Engineer: The surface our binder covers is one face of a helix, with the loop just after it, on small ribosomal subunit protein bS6 from Bacteroidota. The binder is a nanobody, and numbering is sequential along each chain.

Target sequence: MPPQICYWQIFQPRLKSTGTNQFLTKKIQVMNNYELMVIFTPVLSEEDFKTSQKKYQDLIAELGGSTVHTNPWGLKSLAYPIQKKTTGIYWVLEFTLPAEGIEKLKIQLLRDEQVMRHMVTRLDKYAVEYNYTKRNGGFAKLDKTEA

Starting nanobody: QVQLQESGGGLVQAGGSLTLSCAVSGLTDELRLMGWFRQAPGKEREFVAAIGTLLGTIYYTDSVKGRFTISRDNAKNTVFLQMNSLKPEDTAVYYCAAGEEGSRDKLYRPSNYKYWGQGTQVTVSS

Analyst: All structures and binding effects here are computed estimates that no experiment has checked. At the start, the nanobody's Arg32 forms a salt bridge with target Asp58, while its CDR2 loop gathers around target Glu62. Each design is compared with its parent, the best design so far.

Engineer: What does G52N do in CDR2?

Analyst: It is predicted to diminish binding. Gly52 only grazes target Glu62, and with asparagine there the nanobody has no reliable placement, so the contacts offer no explanation.

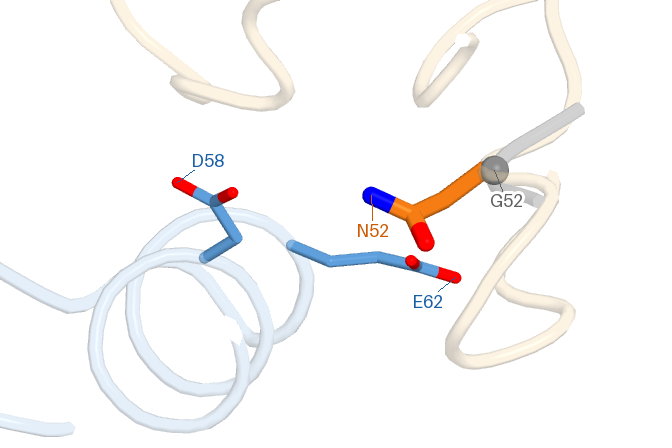
G52N near target Asp58 and Glu62, with the old side chain gray, the new one orange and target residues blue. The close-ups each come from a single predicted structure, whose polar contacts are dashed; some don't hold up in repeat predictions, and the text doesn't count them.

Engineer: And R32G+L55V+S103K, one swap in each CDR?

Analyst: Predicted binding diminishes, and the pose is uncertain. The swaps remove Arg32's salt bridge, shorten Leu55 where it rests on target Leu59, Glu62, Leu63 and Gln108, and put lysine near target Ala61. Any of them could be responsible.

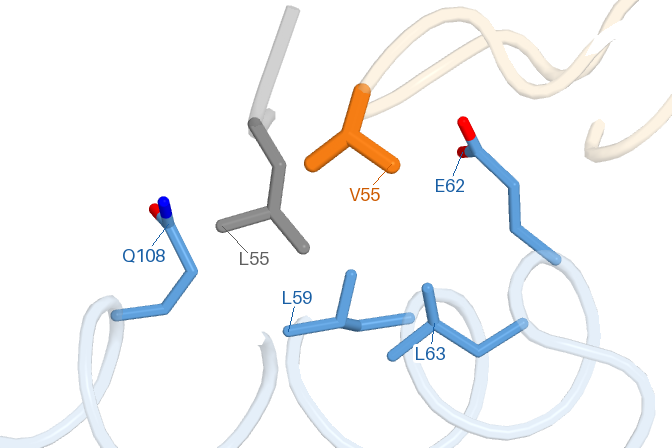
L55V with target Leu59, Glu62, Leu63 and Gln108.

Engineer: What about G102A in CDR3?

Analyst: This is predicted to boost binding. Glycine skims target Ala61 and Glu62, whereas alanine packs against Glu62 in a shifted pose. Its methyl group probably fills a small gap. This design becomes the parent.

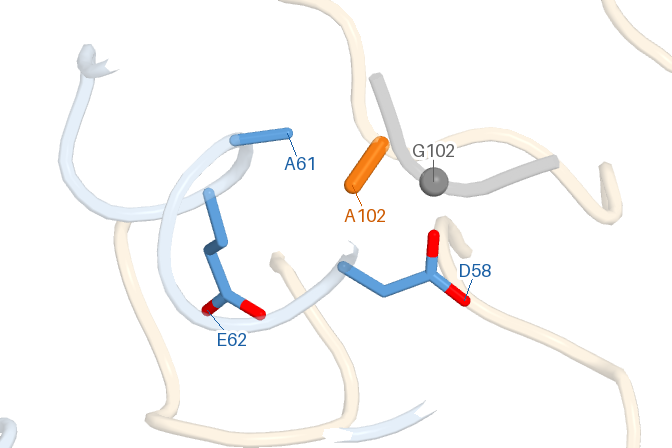
G102A with target Asp58, Ala61 and Glu62.

Engineer: How does Y59H in CDR2 fare?

Analyst: A large boost in binding is predicted. Tyr59 hydrogen-bonds to the backbone of target Glu62, while histidine makes no stable target contact. However, the pose shifts and the nanobody's Arg104 gains a hydrogen bond to the backbone of target Leu63, so the benefit may be indirect. His59 is carried forward.

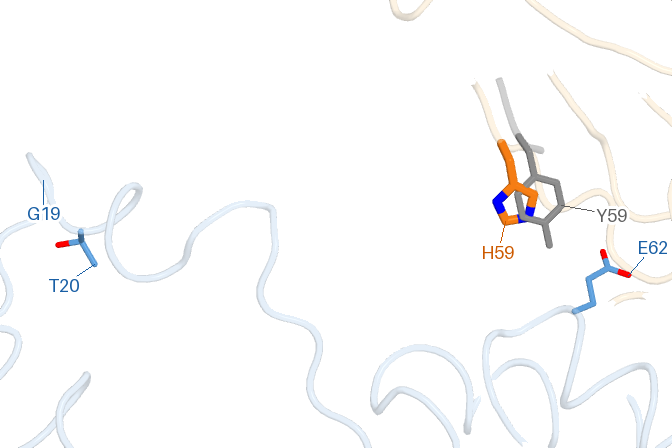
Y59H with target Gly19, Thr20 and Glu62.

Engineer: What comes of G52N+E101P+S103A, across CDR2 and CDR3?

Analyst: Together they are predicted to boost binding. Three positions with little or no contact now engage the target: Asn52 hydrogen-bonds to Asp58 and Glu62, Pro101 packs against Asp58, and Ala103 makes a backbone-to-backbone hydrogen bond with Ala61. As the pose shifts, the nanobody's Asp29 gains a salt bridge to target Lys54, and its Leu54 leaves target Asp58 and Leu59. All three swaps join the parent, with none singled out for credit. Since G52N alone was unfavorable earlier, its value may depend on its surroundings.

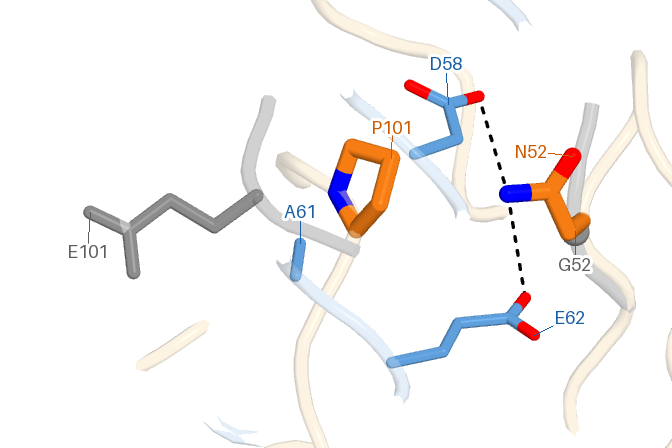
G52N and E101P with target Asp58, Ala61 and Glu62.

Engineer: And D29Q+R32Y+L55D, in CDR1 and CDR2?

Analyst: Binding is predicted to diminish sharply, and no dependable pose emerges. The parent's salt bridges to target Lys54 and Asp58 both lose their charged partners, and an acid replaces the leucine lying against the helix. Their separate costs are unknown.

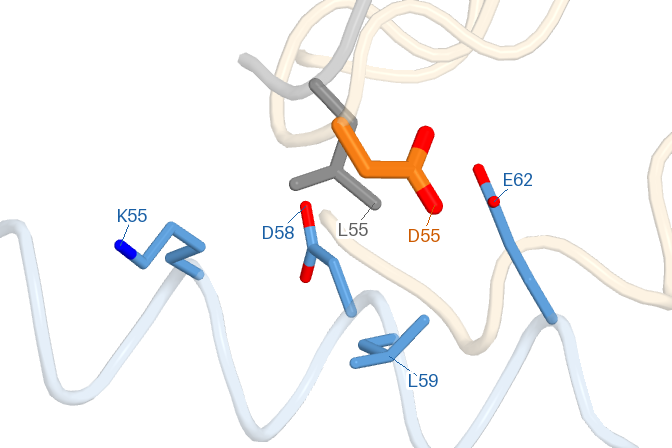
L55D with target Lys55, Asp58, Leu59 and Glu62.

Engineer: What does L55E do alone?

Analyst: It greatly diminishes predicted binding. The nanobody's Leu55 lies across target Lys55, Asp58, Leu59 and Glu62, and the glutamate design has no settled placement. A negative charge probably suits neither the target leucine nor the two acids around it.

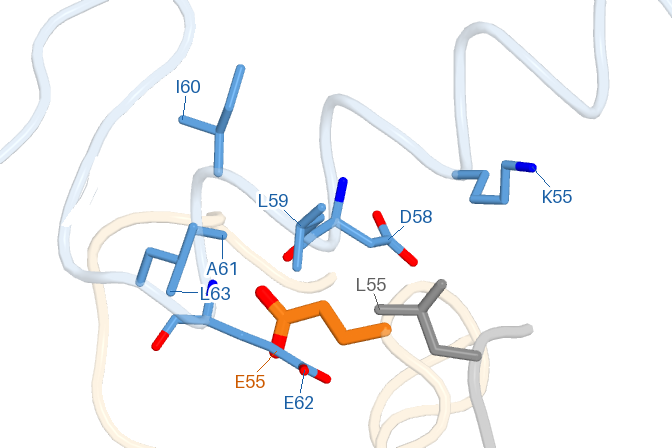
L55E with target Lys55, Asp58, Leu59, Glu62 and their neighbors.

Engineer: How about D29Y?

Analyst: That swap is predicted to diminish binding steeply. Asp29 both touches target Lys54 and pairs with its charge. Tyrosine cannot supply that charge, which may be why no clear pose forms, though its bulk could also matter.

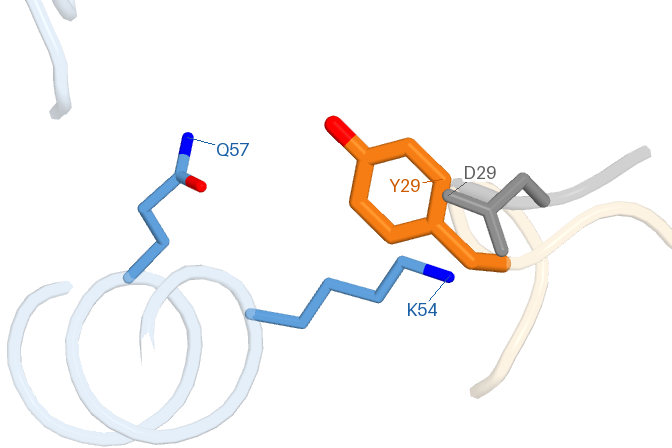
D29Y with target Lys54 and Gln57.

Engineer: And P101R?

Analyst: Modelled binding is much diminished, with the pose unresolved. Pro101 sits against target Asp58. Although arginine could in principle pair with that acid, the compact ring that restrains the loop seems more useful here.

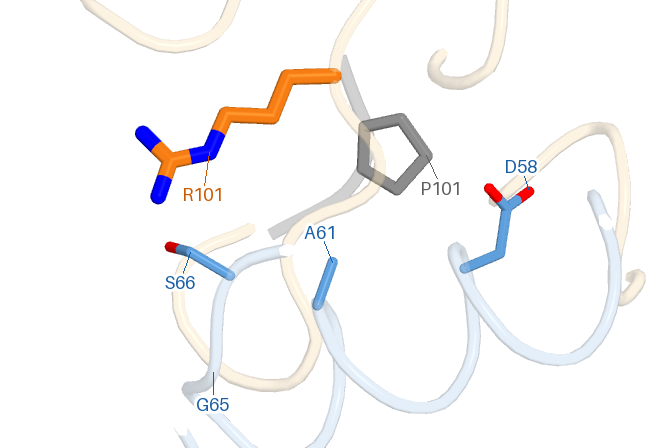
P101R with target Asp58, Ala61, Gly65 and Ser66.

Engineer: What happens with A103Y?

Analyst: It is predicted to diminish binding markedly. Tyrosine reaches target Leu63 and Gly64, but alanine's backbone hydrogen bond to target Ala61 is gone. In the shifted pose, the nanobody's Thr57 stops packing against target Glu62, and its Arg32 comes near the like charge of target Lys54. The new packing apparently cannot repay those losses.

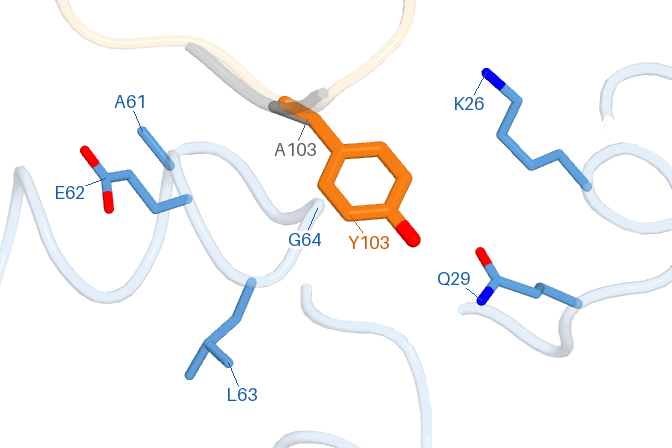
A103Y with target Ala61, Glu62, Leu63 and Gly64.

Engineer: What about L54N in CDR2?

Analyst: The prediction is for strongly diminished binding. In the parent, Leu54 leans on target Lys54 and Lys55, while asparagine instead hydrogen-bonds to the backbone of target Thr51. Lysines have long hydrocarbon stems, and covering them is probably worth more than that polar bond.

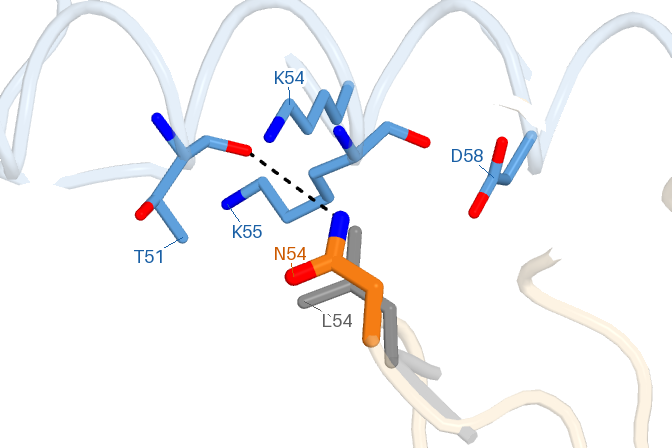
L54N with target Thr51, Lys54, Lys55 and Asp58.

Engineer: And A103L?

Analyst: Leucine there is predicted to diminish binding greatly. Alanine's backbone bond to target Ala61 gives way to an uncertain pose. Together with the tyrosine result, this suggests that the backbones need a small side chain to approach each other.

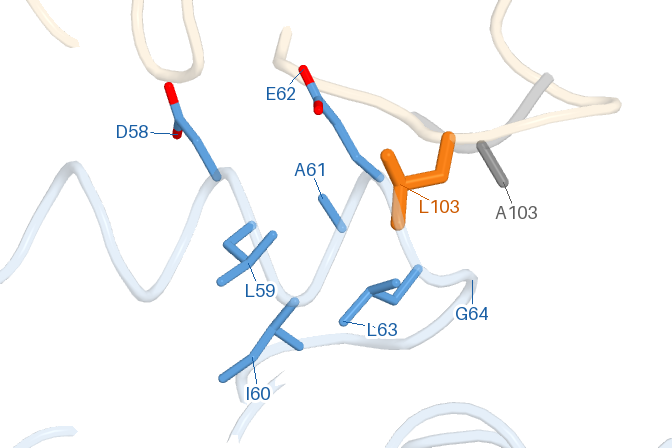
A103L with the target stretch from Asp58 to Gly64.

Engineer: How does R32M+L54M+A102L do?

Analyst: Computed binding diminishes heavily, without a trustworthy pose. The design loses the charge that pairs with target Asp58, alters the side chain covering the target lysines, and enlarges Ala102, which now only brushes target Ala61 and Glu62. The effects cannot be separated.

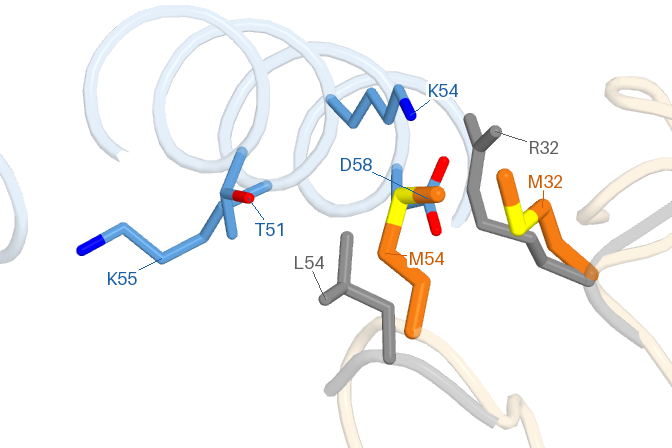
L54M and R32M with target Thr51, Lys54, Lys55 and Asp58.

Engineer: What does T57R do in CDR2?

Analyst: It is predicted to diminish binding substantially. Thr57 hydrogen-bonds to target Glu62 and packs against it. Arginine keeps the packing and forms a salt bridge, so these contacts do not explain the loss. The pose shifts, perhaps to accommodate the longer side chain.

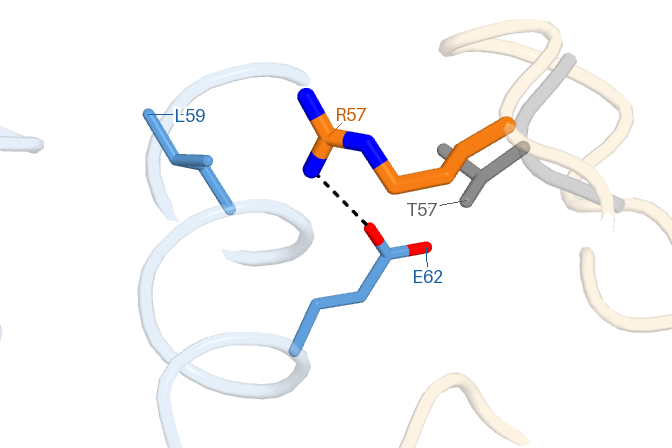
T57R with target Leu59 and Glu62.

Engineer: And R32Y+T53S+A102G?

Analyst: These swaps sharply diminish expected binding and leave the placement in doubt. Arg32's salt bridge to target Asp58 and Ala102's methyl group both go. Thr53 has no lasting target contact but might help shape CDR2, so any of the three could contribute.

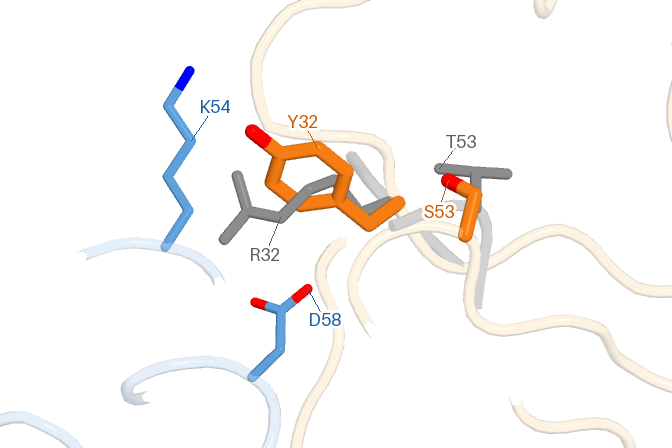
R32Y and T53S with target Lys54 and Asp58.

Engineer: What about L54R?

Analyst: Binding is predicted to diminish by a wide margin, with no convincing pose. A positive side chain replaces the leucine against target Lys54 and Lys55. As with asparagine, nonpolar cover is probably lost, and here charge repulsion may add to the cost.

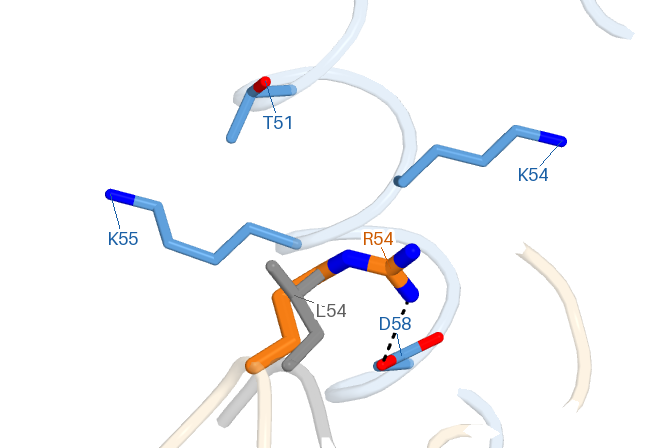
L54R with target Thr51, Lys54, Lys55 and Asp58.

Engineer: How does R32Y+N52G+L54V fare?

Analyst: It greatly diminishes modelled binding, and no firm pose appears. It removes Arg32's salt bridge and Asn52's hydrogen-bonding amide from the target acids, and shortens the leucine beside the target lysines. No single swap can be blamed.

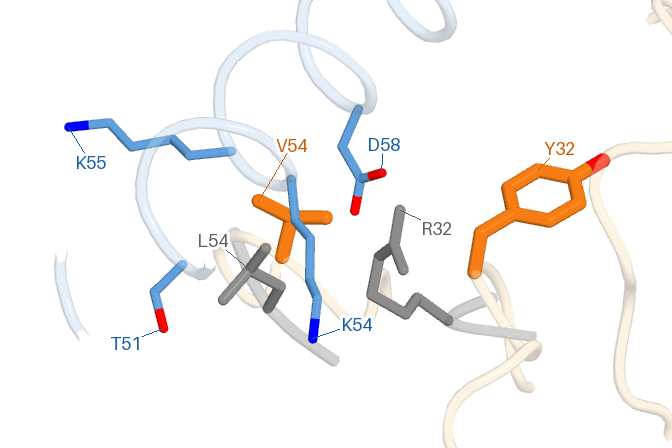
L54V and R32Y with target Thr51, Lys54, Lys55 and Asp58.

Engineer: And L55V by itself?

Analyst: It is predicted to diminish binding. Leucine spans target Lys55, Asp58, Leu59 and Glu62, but valine reaches only Lys55, and the nanobody's Arg32 also stops packing against target Asp58. The loss is milder than with glutamate, suggesting that nonpolar character and reach both count.

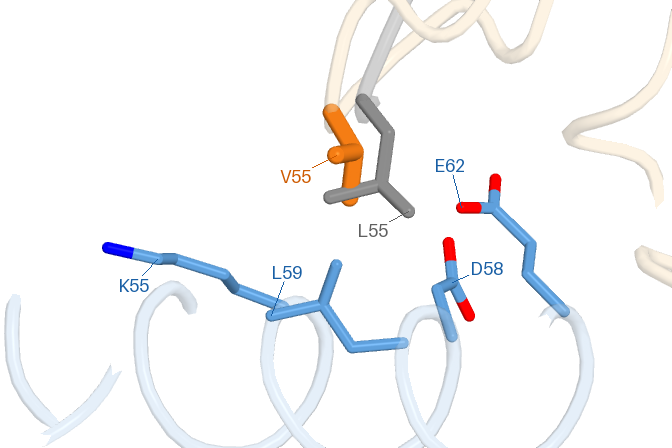
L55V with target Lys55, Asp58, Leu59 and Glu62.

Engineer: Which design is best overall?

Analyst: The one carrying G52N+Y59H+E101P+G102A+S103A. It is predicted to boost binding greatly over the start, and its interface is modelled with confidence.

Its sequence: QVQLQESGGGLVQAGGSLTLSCAVSGLTDELRLMGWFRQAPGKEREFVAAINTLLGTIHYTDSVKGRFTISRDNAKNTVFLQMNSLKPEDTAVYYCAAGEPAARDKLYRPSNYKYWGQGTQVTVSS

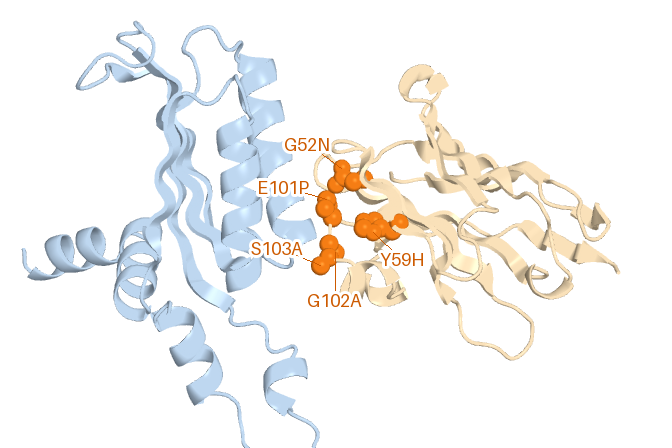
The whole final complex, with the target pale blue, the nanobody pale orange and side chains that differ from the start as orange spheres.

Engineer: So what does this target want from a binder?

Analyst: The predictions favor matching the helix's charges while covering its nonpolar parts. In CDR1, that means acidic Asp29 opposite target Lys54 and basic Arg32 opposite target Asp58, although Arg32 is never swapped alone. In CDR2, they favor leucines at 54 and 55 over the target's lysines and Leu59, with short polar Asn52 bonding to target Asp58 and Glu62, and Thr57 to Glu62. His59 is preferred to tyrosine despite lacking a steady contact. In CDR3, they favor compact Pro101, Ala102 and Ala103, with the backbone meeting target Ala61.

They argue against polar or charged replacements for the two leucines, a shorter side chain at 55, tyrosine at 29, and bulk at 103. They also disfavor arginine at 57 or 101, even with a target acid close by.